# Mutating a nanobody against a Vps8 homolog

The target is vacuolar protein sorting-associated protein 8 homolog from Clupeocephala, a group of bony fishes. The sequence may represent just one domain.

Target sequence: MVENSDFTPSQVLEFLCSPDDDSRHTERQQVLLELLQVGGVVQFDEGRLLGLAEKAEFYQICEFLYEQKHLYDKILDCYLRDPLRKEEIFNYIHNLLSMPGYSSEEKHCVWDKALLHIAELVTLDPAKSADLVAMHFPEEVRPIITRLQSLSVCVSLYLCLSFSLFRQ

Starting nanobody: QVQLVESGGGLVQPGGSLRLSCVASGFTILSYSMNWFRQAPGKEREFVAGVRHNGSYQYYADSVKGRFTVSRDDAKNTVYLQMNSLKPEDTGVYYCKRNLLSYGRDLWGQGTQVTVSS

This is the structural model for those sequences.
Amino acid sequence: MVENSDFTPSQVLEFLCSPDDDSRHTERQQVLLELLQVGGVVQFDEGRLLGLAEKAEFYQICEFLYEQKHLYDKILDCYLRDPLRKEEIFNYIHNLLSMPGYSSEEKHCVWDKALLHIAELVTLDPAKSADLVAMHFPEEVRPIITRLQSLSVCVSLYLCLSFSLFRQ
Amino acid sequence: QVQLVESGGGLVQPGGSLRLSCVASGFTILSYSMNWFRQAPGKEREFVAGVRHNGSYQYYADSVKGRFTVSRDDAKNTVYLQMNSLKPEDTGVYYCKRNLLSYGRDLWGQGTQVTVSS
Repeated sequence: MVENSDFTPSQVLEFLCSPDDDSRHTERQQVLLELLQVGGVVQFDEGRLLGLAEKAEFYQICEFLYEQKHLYDKILDCYLRDPLRKEEIFNYIHNLLSMPGYSSEEKHCVWDKALLHIAELVTLDPAKSADLVAMHFPEEVRPIITRLQSLSVCVSLYLCLSFSLFRQ
Repeated sequence: QVQLVESGGGLVQPGGSLRLSCVASGFTILSYSMNWFRQAPGKEREFVAGVRHNGSYQYYADSVKGRFTVSRDDAKNTVYLQMNSLKPEDTGVYYCKRNLLSYGRDLWGQGTQVTVSS
């Protein structure tokens, strides 16, 4: 018996977050995300939902919930852990730093976390890393080069920074 | 269906006032920051004002600070833009946007025309 018109919110969560067959993982996350984005139709316990979403590796659900709480550095963590969407982290950082409506403290928390992972970001895409630093934190260029100068990616980053800063 | 519908635009003299409304359907605005943008002929869309969910934090472009006030009425699922001391440079199409930083499609309204002219 698969259909039930009287599912409680708790039963919906357990069904969608169940670790049964990973072949439907994307579908289950998308259904849950759509329910959350509409809002007001199904009331979920947010603490339980976040716990279940973390366990199910539903990073898009986690990001939605963290955005509700204005925990933008936690959203960065979700991108770093999501192998399917990791490269989108650059657009996320750029949009947060560029768009109005986020406090200096919120932007600083995200940038501080990005700096903690700067070697990973530069390895992922040195050109996009250079563009972010040059556009938003040009005063950080020299400290970052100094931190990374022993790594092979430092040359790629240096060349990309020179190009990006010249074209500003 | 999910949509935003703006209204309240019109023709007004310099120094005048208008109040724009943006009504959401198919979702509740409770979970979202809501923004106003505008586009003058031949120019790109530019940010005007916004209000975060929880209603306690409004933010404005420098060009409109002190003249415009953004607000939300979550019970009516509606966002407002009160525009005072209007100038000819405020002329353009005003769009309401649901802000979702992490995910989702951008959701824009159809726009409402504001013309400030003598």

The site is mostly helical, with hydrophobic side chains such as Phe64, Tyr92 and Leu96 among polar ones such as Gln37, Glu63 and Glu67. Loops contribute His70 and the stretch from Met99 to Tyr102. Numbering is sequential along each chain, rather than following an antibody scheme.

All structures and outcomes here are computational predictions, untested by experiment. Every mutation is in the nanobody, and each mutant is built on and compared with the best design so far.

## 1. Phe27 to Ile, Tyr103 to His, Gly104 to Gln

Phe27 in CDR1 rests on target Val38. In CDR3, Tyr103 lies against target Gln60 and Gly104 grazes target Gln37.

The mutant is a poorer predicted binder. His103 hydrogen-bonds to target Asn91, but Ile27 and Gln104 make only glancing contact. CDR1 loses hydrogen bonds to target Val38 and Gln68, which may outweigh the gain.

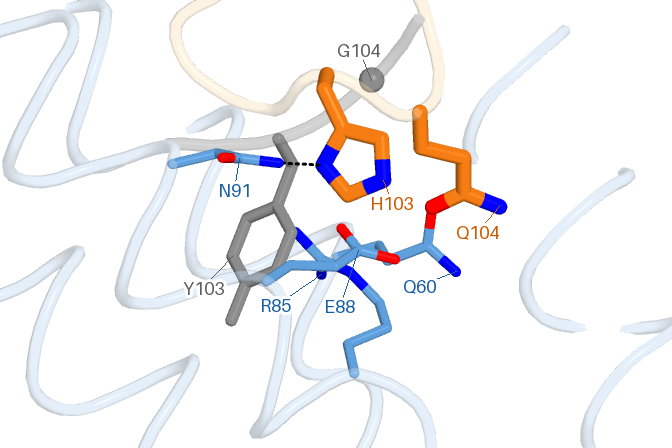
Tyr103 to His and Gly104 to Gln near target Gln60, Glu88 and Asn91, with the old binder laid onto the new pose (old side chains gray, new orange, target blue). In every panel, a dashed line is a polar contact in that particular model; some don't hold up in repeat predictions, and the text doesn't count them.

## 2. Phe27 to Leu, Arg52 to Tyr, Tyr57 to Phe, Tyr59 to Ser

Phe27 contacts target Val38. In CDR2, Arg52 forms a salt bridge with target Glu106 and hydrogen-bonds to target His70 and Gly101, while the tyrosines cover target Pro100 and Gly101.

These mutations are expected to reduce affinity sharply, and no reliable complex emerges. Losing the salt bridge is one plausible cause among four simultaneous changes.

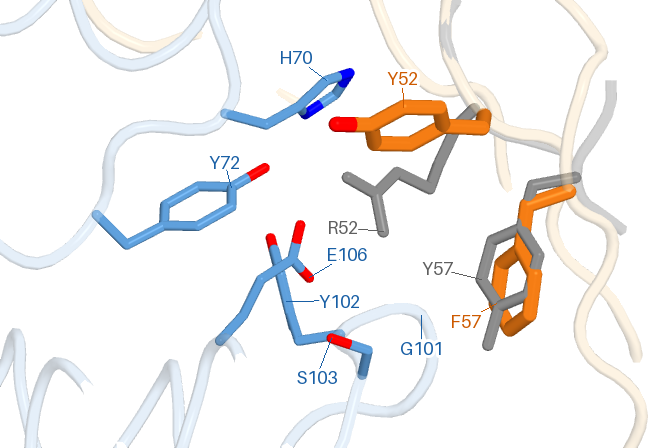
Arg52 to Tyr and Tyr57 to Phe, laid onto the earlier pose near target His70, Gly101 and Glu106.

## 3. Leu101 to Phe

Leu101 in CDR3 nestles among target Tyr72, Tyr92, Asn95, Leu96 and Tyr102, its backbone hydrogen-bonded to target Glu67.

This mutation alone gives a far poorer predicted binder with no dependable pose. The pocket probably lacks room for a rigid aromatic ring.

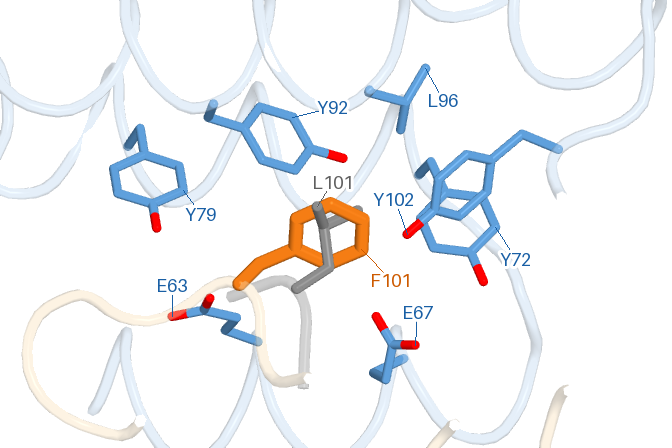
Leu101 to Phe among target Tyr72, Tyr92, Leu96 and Tyr102.

## 4. Ser102 to Arg

Ser102 in CDR3 hydrogen-bonds to target Glu67 through both side chain and backbone, and to target Tyr79 through its backbone.

Arginine is expected to reduce affinity. It forms a salt bridge with target Glu63, but serine's hydrogen bonds disappear, as do CDR1 contacts with target Gln37 and Val38. The long side chain seems to unseat the loop.

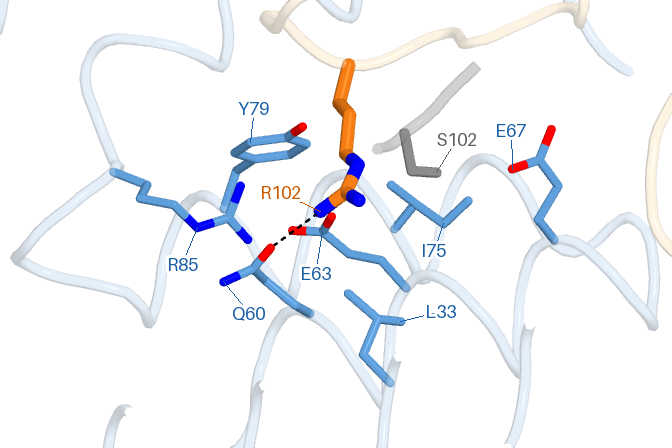
Ser102 to Arg beside target Glu63, Glu67 and Tyr79.

## 5. Tyr32 to Phe

Tyr32 in CDR1 leans on target Gln37 and hydrogen-bonds to its backbone.

The mutant is a better predicted binder and becomes the best design so far. Phe32 keeps the packing, and Ser31 now meets target Phe64, though Phe27 loosens from target Val38. The hydroxyl appears dispensable, and removing it may let CDR1 settle differently.

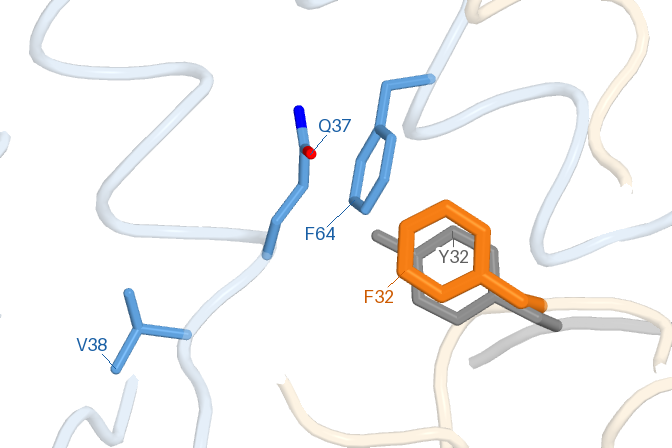
Tyr32 to Phe near target Gln37, Val38 and Phe64.

## 6. Thr28 to Trp, Ser31 to Val, His53 to Ser

Thr28 makes backbone hydrogen bonds with target Gln37 and Val38. Ser31 touches target Phe64 and Gln68, and His53 in CDR2 lies against target Glu67, Gln68 and His70.

A much poorer predicted binder results, with uncertain placement. Tryptophan might crowd CDR1, or serine leave a gap in CDR2, but the effects cannot be separated.

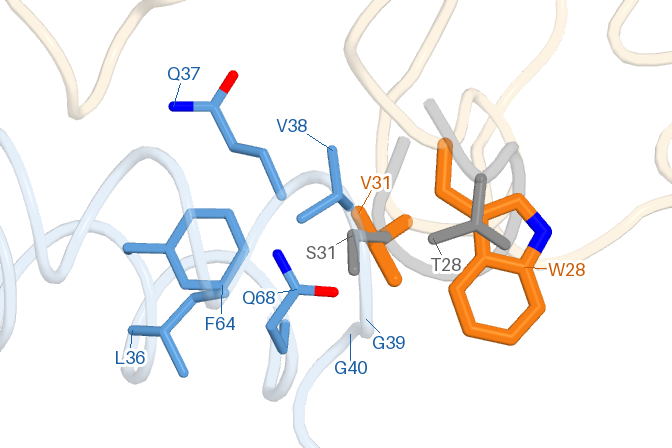
Thr28 to Trp and Ser31 to Val near target Val38, Phe64 and Gln68.

## 7. Lys97 to Trp

Lys97, at the base of CDR3, only brushes target Met99.

The swap is expected to reduce affinity. Tryptophan gains no real contact, while Leu101 loses its hold on target Glu67 and Tyr72, and Asn99 its hydrogen bond to target Tyr102. Bulk at the base may displace the loop's tip.

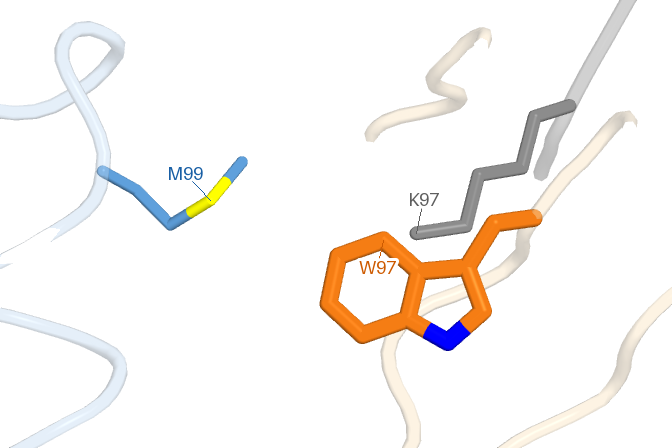
Lys97 to Trp next to target Met99.

## 8. Tyr103 to Leu

In the best design so far, Tyr103 has no consistent partner on the target.

Predicted affinity is essentially unchanged, so the mutation is not kept. Leu103 does settle against target Leu33, Gln60, Glu63 and Phe64, but Asn99 loses its hydrogen bond to target Tyr102. Gains and losses may cancel.

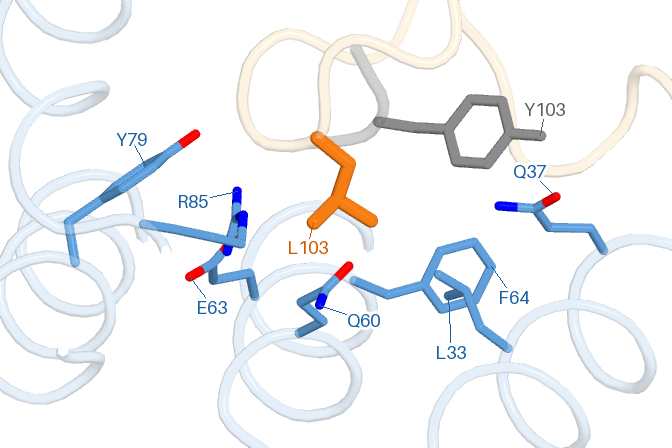
Tyr103 to Leu among target Leu33, Gln60, Glu63 and Phe64.

## 9. Tyr57 to Asp, Tyr59 to Phe, Ser102 to Gly

Both tyrosines touch target Gly101, and Tyr59 also covers target Pro100. Ser102 contacts target Glu63 and hydrogen-bonds to target Glu67.

Together they make a poorer predicted binder. Asp57 finds no stable contact and Phe59 slips off target Pro100. Gly102 bonds to target Tyr79 and Arg85 instead, and Leu101 also releases target Glu67. Thinner packing and a more flexible loop could both contribute.

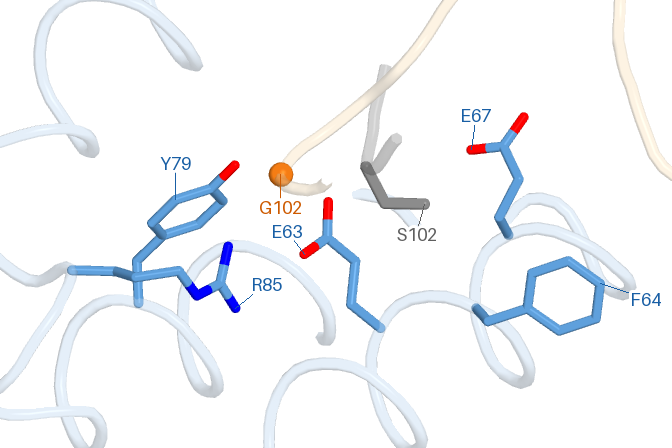
Ser102 to Gly near target Glu67, Tyr79 and Arg85.

## 10. Phe27 to Leu, Ser102 to Arg, Tyr103 to Gln

Phe27 now only skims target Gln37 and Val38, Ser102 holds target Glu67, and Tyr103 lacks a regular contact.

The combination is expected to reduce affinity greatly. Arg102 lies against target Glu63 without a salt bridge, and the other two hardly engage. Positions 101 and 102 both lose their hydrogen bonds to target Glu67, suggesting that this anchor matters.

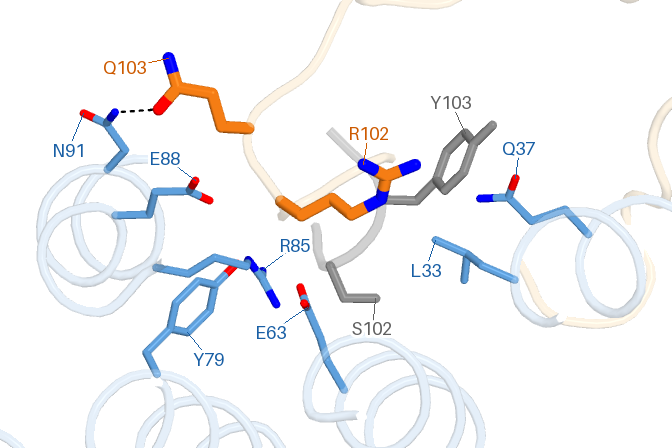
Ser102 to Arg and Tyr103 to Gln near target Glu63, Glu88 and Asn91.

## 11. Tyr57 to Ile, Tyr59 to Gln, Tyr103 to Glu

Tyr57 and Tyr59 cover the target's Pro100–Gly101 turn, while Tyr103 has no fixed partner.

This is a far poorer predicted binder, with no credible docking. Flat rings may suit that turn better, and Glu103 could be repelled by target Glu63.

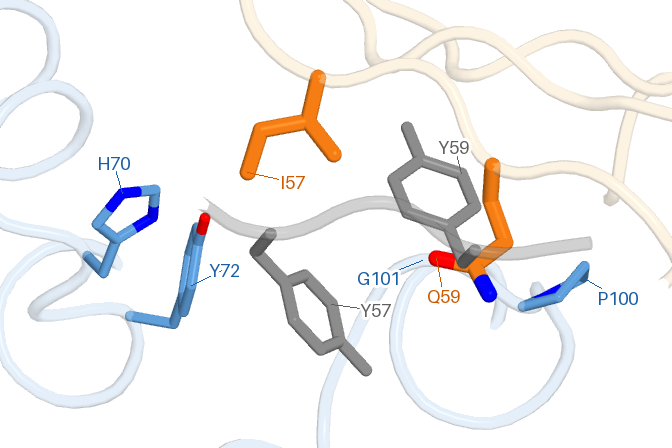
Tyr59 to Gln and Tyr57 to Ile near target Pro100 and Gly101.

## 12. Phe27 to Met, Arg52 to Gln, Leu100 to Gly, Leu101 to Gln

Phe27 grazes target Gln37 and Val38, and Arg52 pairs with target Glu106. Leu100 rests on target Glu67, and Leu101 fills the pocket by target Tyr92.

A steep reduction in affinity is expected, and the pose is unresolved. Removing a salt bridge and two hydrophobic side chains at once probably leaves too little to hold the complex.

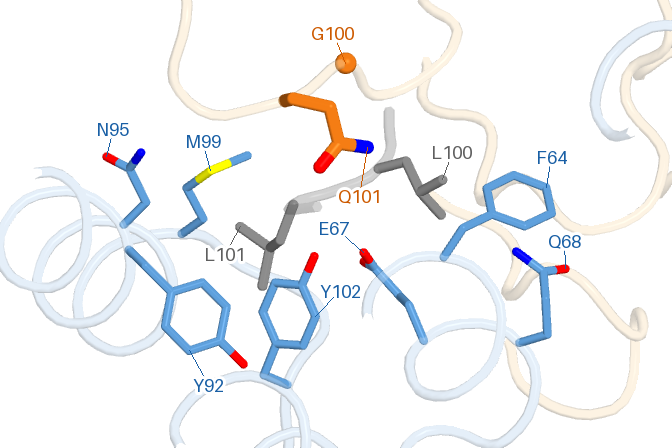
Leu101 to Gln and Leu100 to Gly, laid onto the earlier pose near target Glu67, Tyr92 and Tyr102.

## 13. Thr28 to Gln

Thr28 touches target Val38 and makes backbone hydrogen bonds with it and target Gln37.

The mutant is neither a better nor a poorer predicted binder, and threonine stays. Gln28 keeps the bond to target Gln37 and lies against target Val38 and Gly39. A contact made largely through backbone may explain the tolerance.

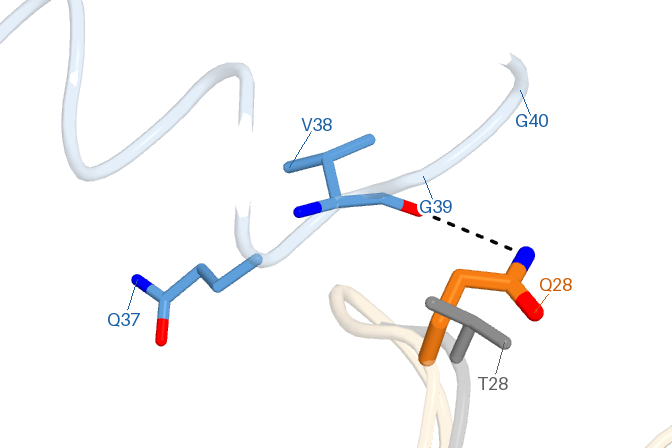
Thr28 to Gln beside target Gln37, Val38 and Gly39.

## 14. Arg52 to Ile, Asn99 to Ala, Leu101 to Val, Tyr103 to Ser

Arg52 pairs with target Glu106, Asn99 hydrogen-bonds to target Tyr102, and Leu101 occupies the pocket. Tyr103 has no lasting contact.

The result is a much poorer predicted binder without a trustworthy pose. As in mutants 2 and 12, Arg52 is gone, which makes it a suspect, though it is never changed alone.

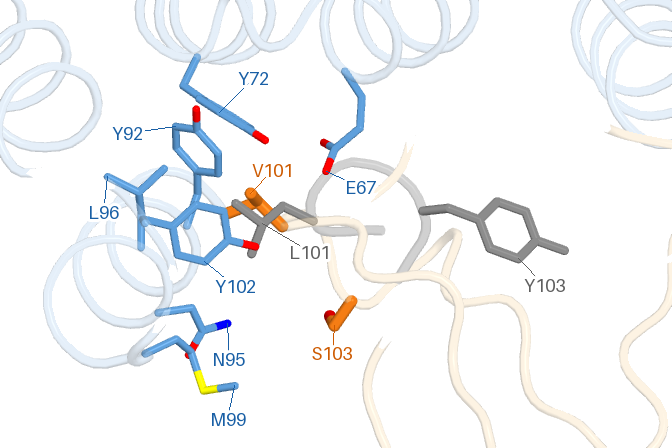
Leu101 to Val and Tyr103 to Ser near target Glu67, Tyr92 and Leu96.

## 15. Thr28 to Pro, Leu30 to Tyr, Phe32 to Leu, Tyr103 to His

In CDR1, Thr28 bonds to the target backbone, Leu30 brushes target Gln68, and Phe32 rests on target Gln37. Tyr103 remains unengaged.

These mutations are expected to reduce affinity severely, and no convincing complex forms. Proline lacks a backbone NH and may break the pairing at position 28, although the other changes could also contribute.

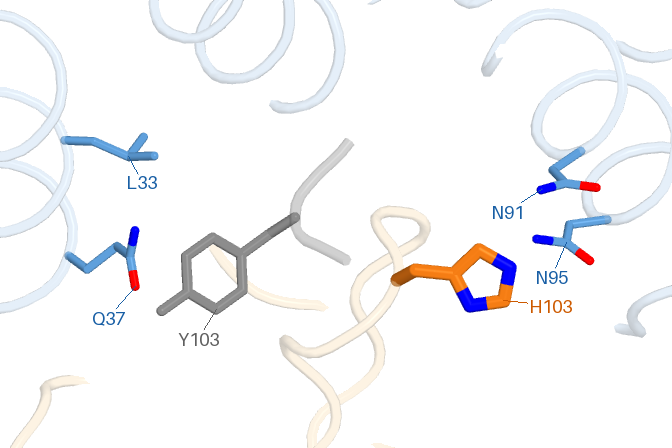
Tyr103 to His, laid onto the earlier pose near target Leu33, Gln37 and Asn91.

## 16. His53 to Asn, Gln58 to Thr, Leu101 to Val

His53 lies against target Glu67, Gln68 and His70. Gln58 in CDR2 has no steady partner, and Leu101 sits in the pocket.

The set is expected to enhance affinity, and all three are carried forward. Asn53 hydrogen-bonds to target His70 and the backbone of target Glu67, while Asn54 gains a bond to target Gln68. Val101 keeps most pocket contacts, trading target Tyr72 for Met99, and Thr58 stays unengaged.

The new polar network is a plausible reason, though no mutation is isolated. Valine evidently can fit, so it is unlikely to explain mutant 14 alone.

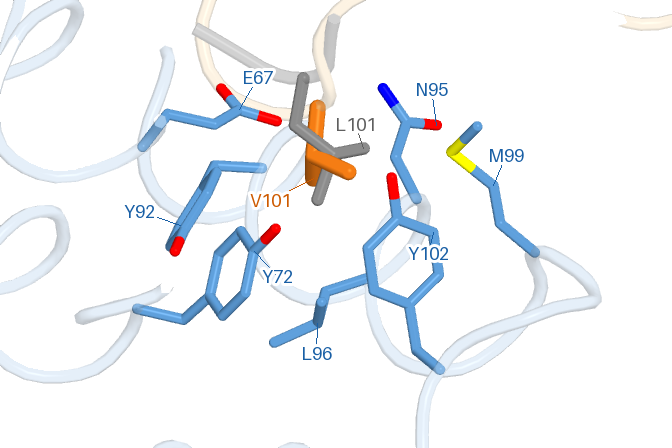
Leu101 to Val among target Tyr92, Leu96, Met99 and Tyr102.

## 17. Phe27 to Arg

Phe27 now sits against target Gln37.

Arginine makes a far poorer predicted binder. It scarcely reaches target Val38, Thr28 loses its backbone bond to target Gln37, and Ser31 leaves target Phe64. The ring may be supporting the shape of CDR1.

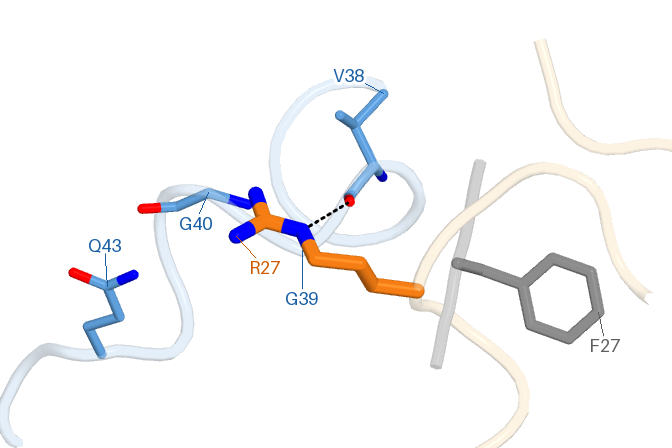
Phe27 to Arg near target Val38 and Gly39, with the old binder laid onto the new pose.

## 18. Gly55 to Thr, Ser102 to Ala, Tyr103 to Leu, Arg105 to Leu

Gly55 in CDR2 and Arg105 in CDR3 have no regular partners. Ser102 hydrogen-bonds to target Glu67 and Tyr79 and touches target Ile75 and Tyr92, while Tyr103 meets target Leu33.

This mutant is a better predicted binder and is kept. Ala102 retains the backbone bond to target Glu67 and fits against target Tyr79 and Tyr92. Leu103 covers target Gln60, Glu63 and Phe64, Leu105 reaches target Gln37, and Thr55 grazes target His70.

Broader nonpolar packing probably helps. Leu103 alone made no difference in mutant 8, so any benefit from it seems to depend on the surrounding mutations.

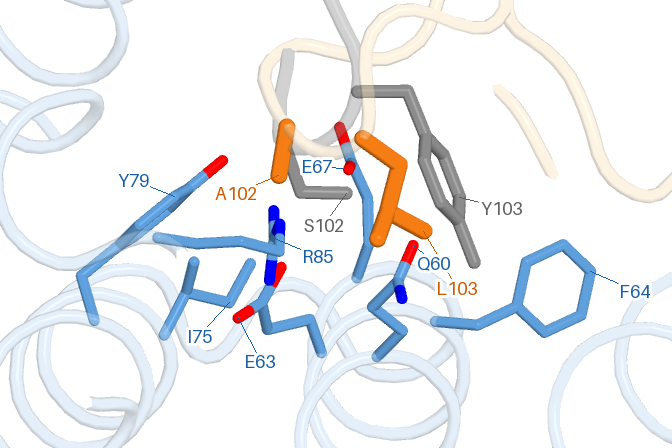
Ser102 to Ala and Tyr103 to Leu near target Gln60, Phe64, Glu67 and Tyr79.

## The best design

Mutant 18 is the best overall, a far better predicted binder than the start, with a confidently modelled interface. It carries Phe32, Asn53, Thr55, Thr58, Val101, Ala102, Leu103 and Leu105.

Final sequence: QVQLVESGGGLVQPGGSLRLSCVASGFTILSFSMNWFRQAPGKEREFVAGVRNNTSYTYYADSVKGRFTVSRDDAKNTVYLQMNSLKPEDTGVYYCKRNLVALGLDLWGQGTQVTVSS

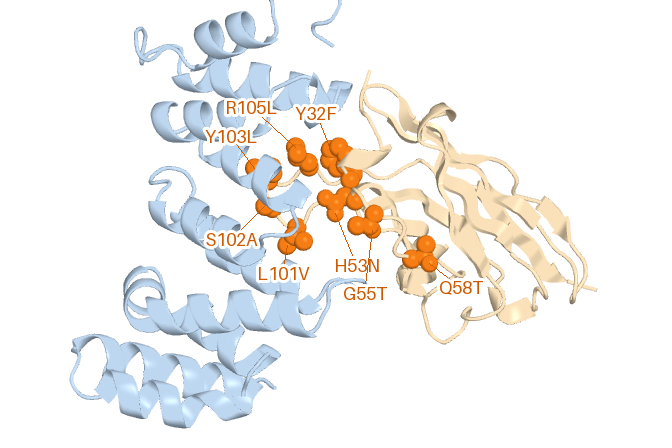
The final complex, with the target pale blue, the binder pale orange and side chains that differ from the start as orange spheres.

## What this target wants

The predictions favor a compact, nonpolar CDR3 tip. Binder position 101 suits leucine or valine in the pocket formed by target Tyr92, Leu96 and Tyr102. Position 102 suits alanine or serine, preserving the backbone bonds from both positions to target Glu67. Leucines at 100, 103 and 105 cover the neighboring helices.

In CDR2, they favor Arg52 opposite target Glu106, Asn53 and Asn54 hydrogen-bonding around target Glu67, Gln68 and His70, and tyrosines at 57 and 59 by the target's Pro100–Gly101 turn. In CDR1, they favor phenylalanine at 27 and 32, with position 28 free to make its backbone bond to target Gln37.

They disfavor an aromatic ring at 101, tryptophan at 97, and arginine at 27 or 102. Above all, they argue against gaining a new contact at the cost of the backbone hydrogen bonds that seat the loops.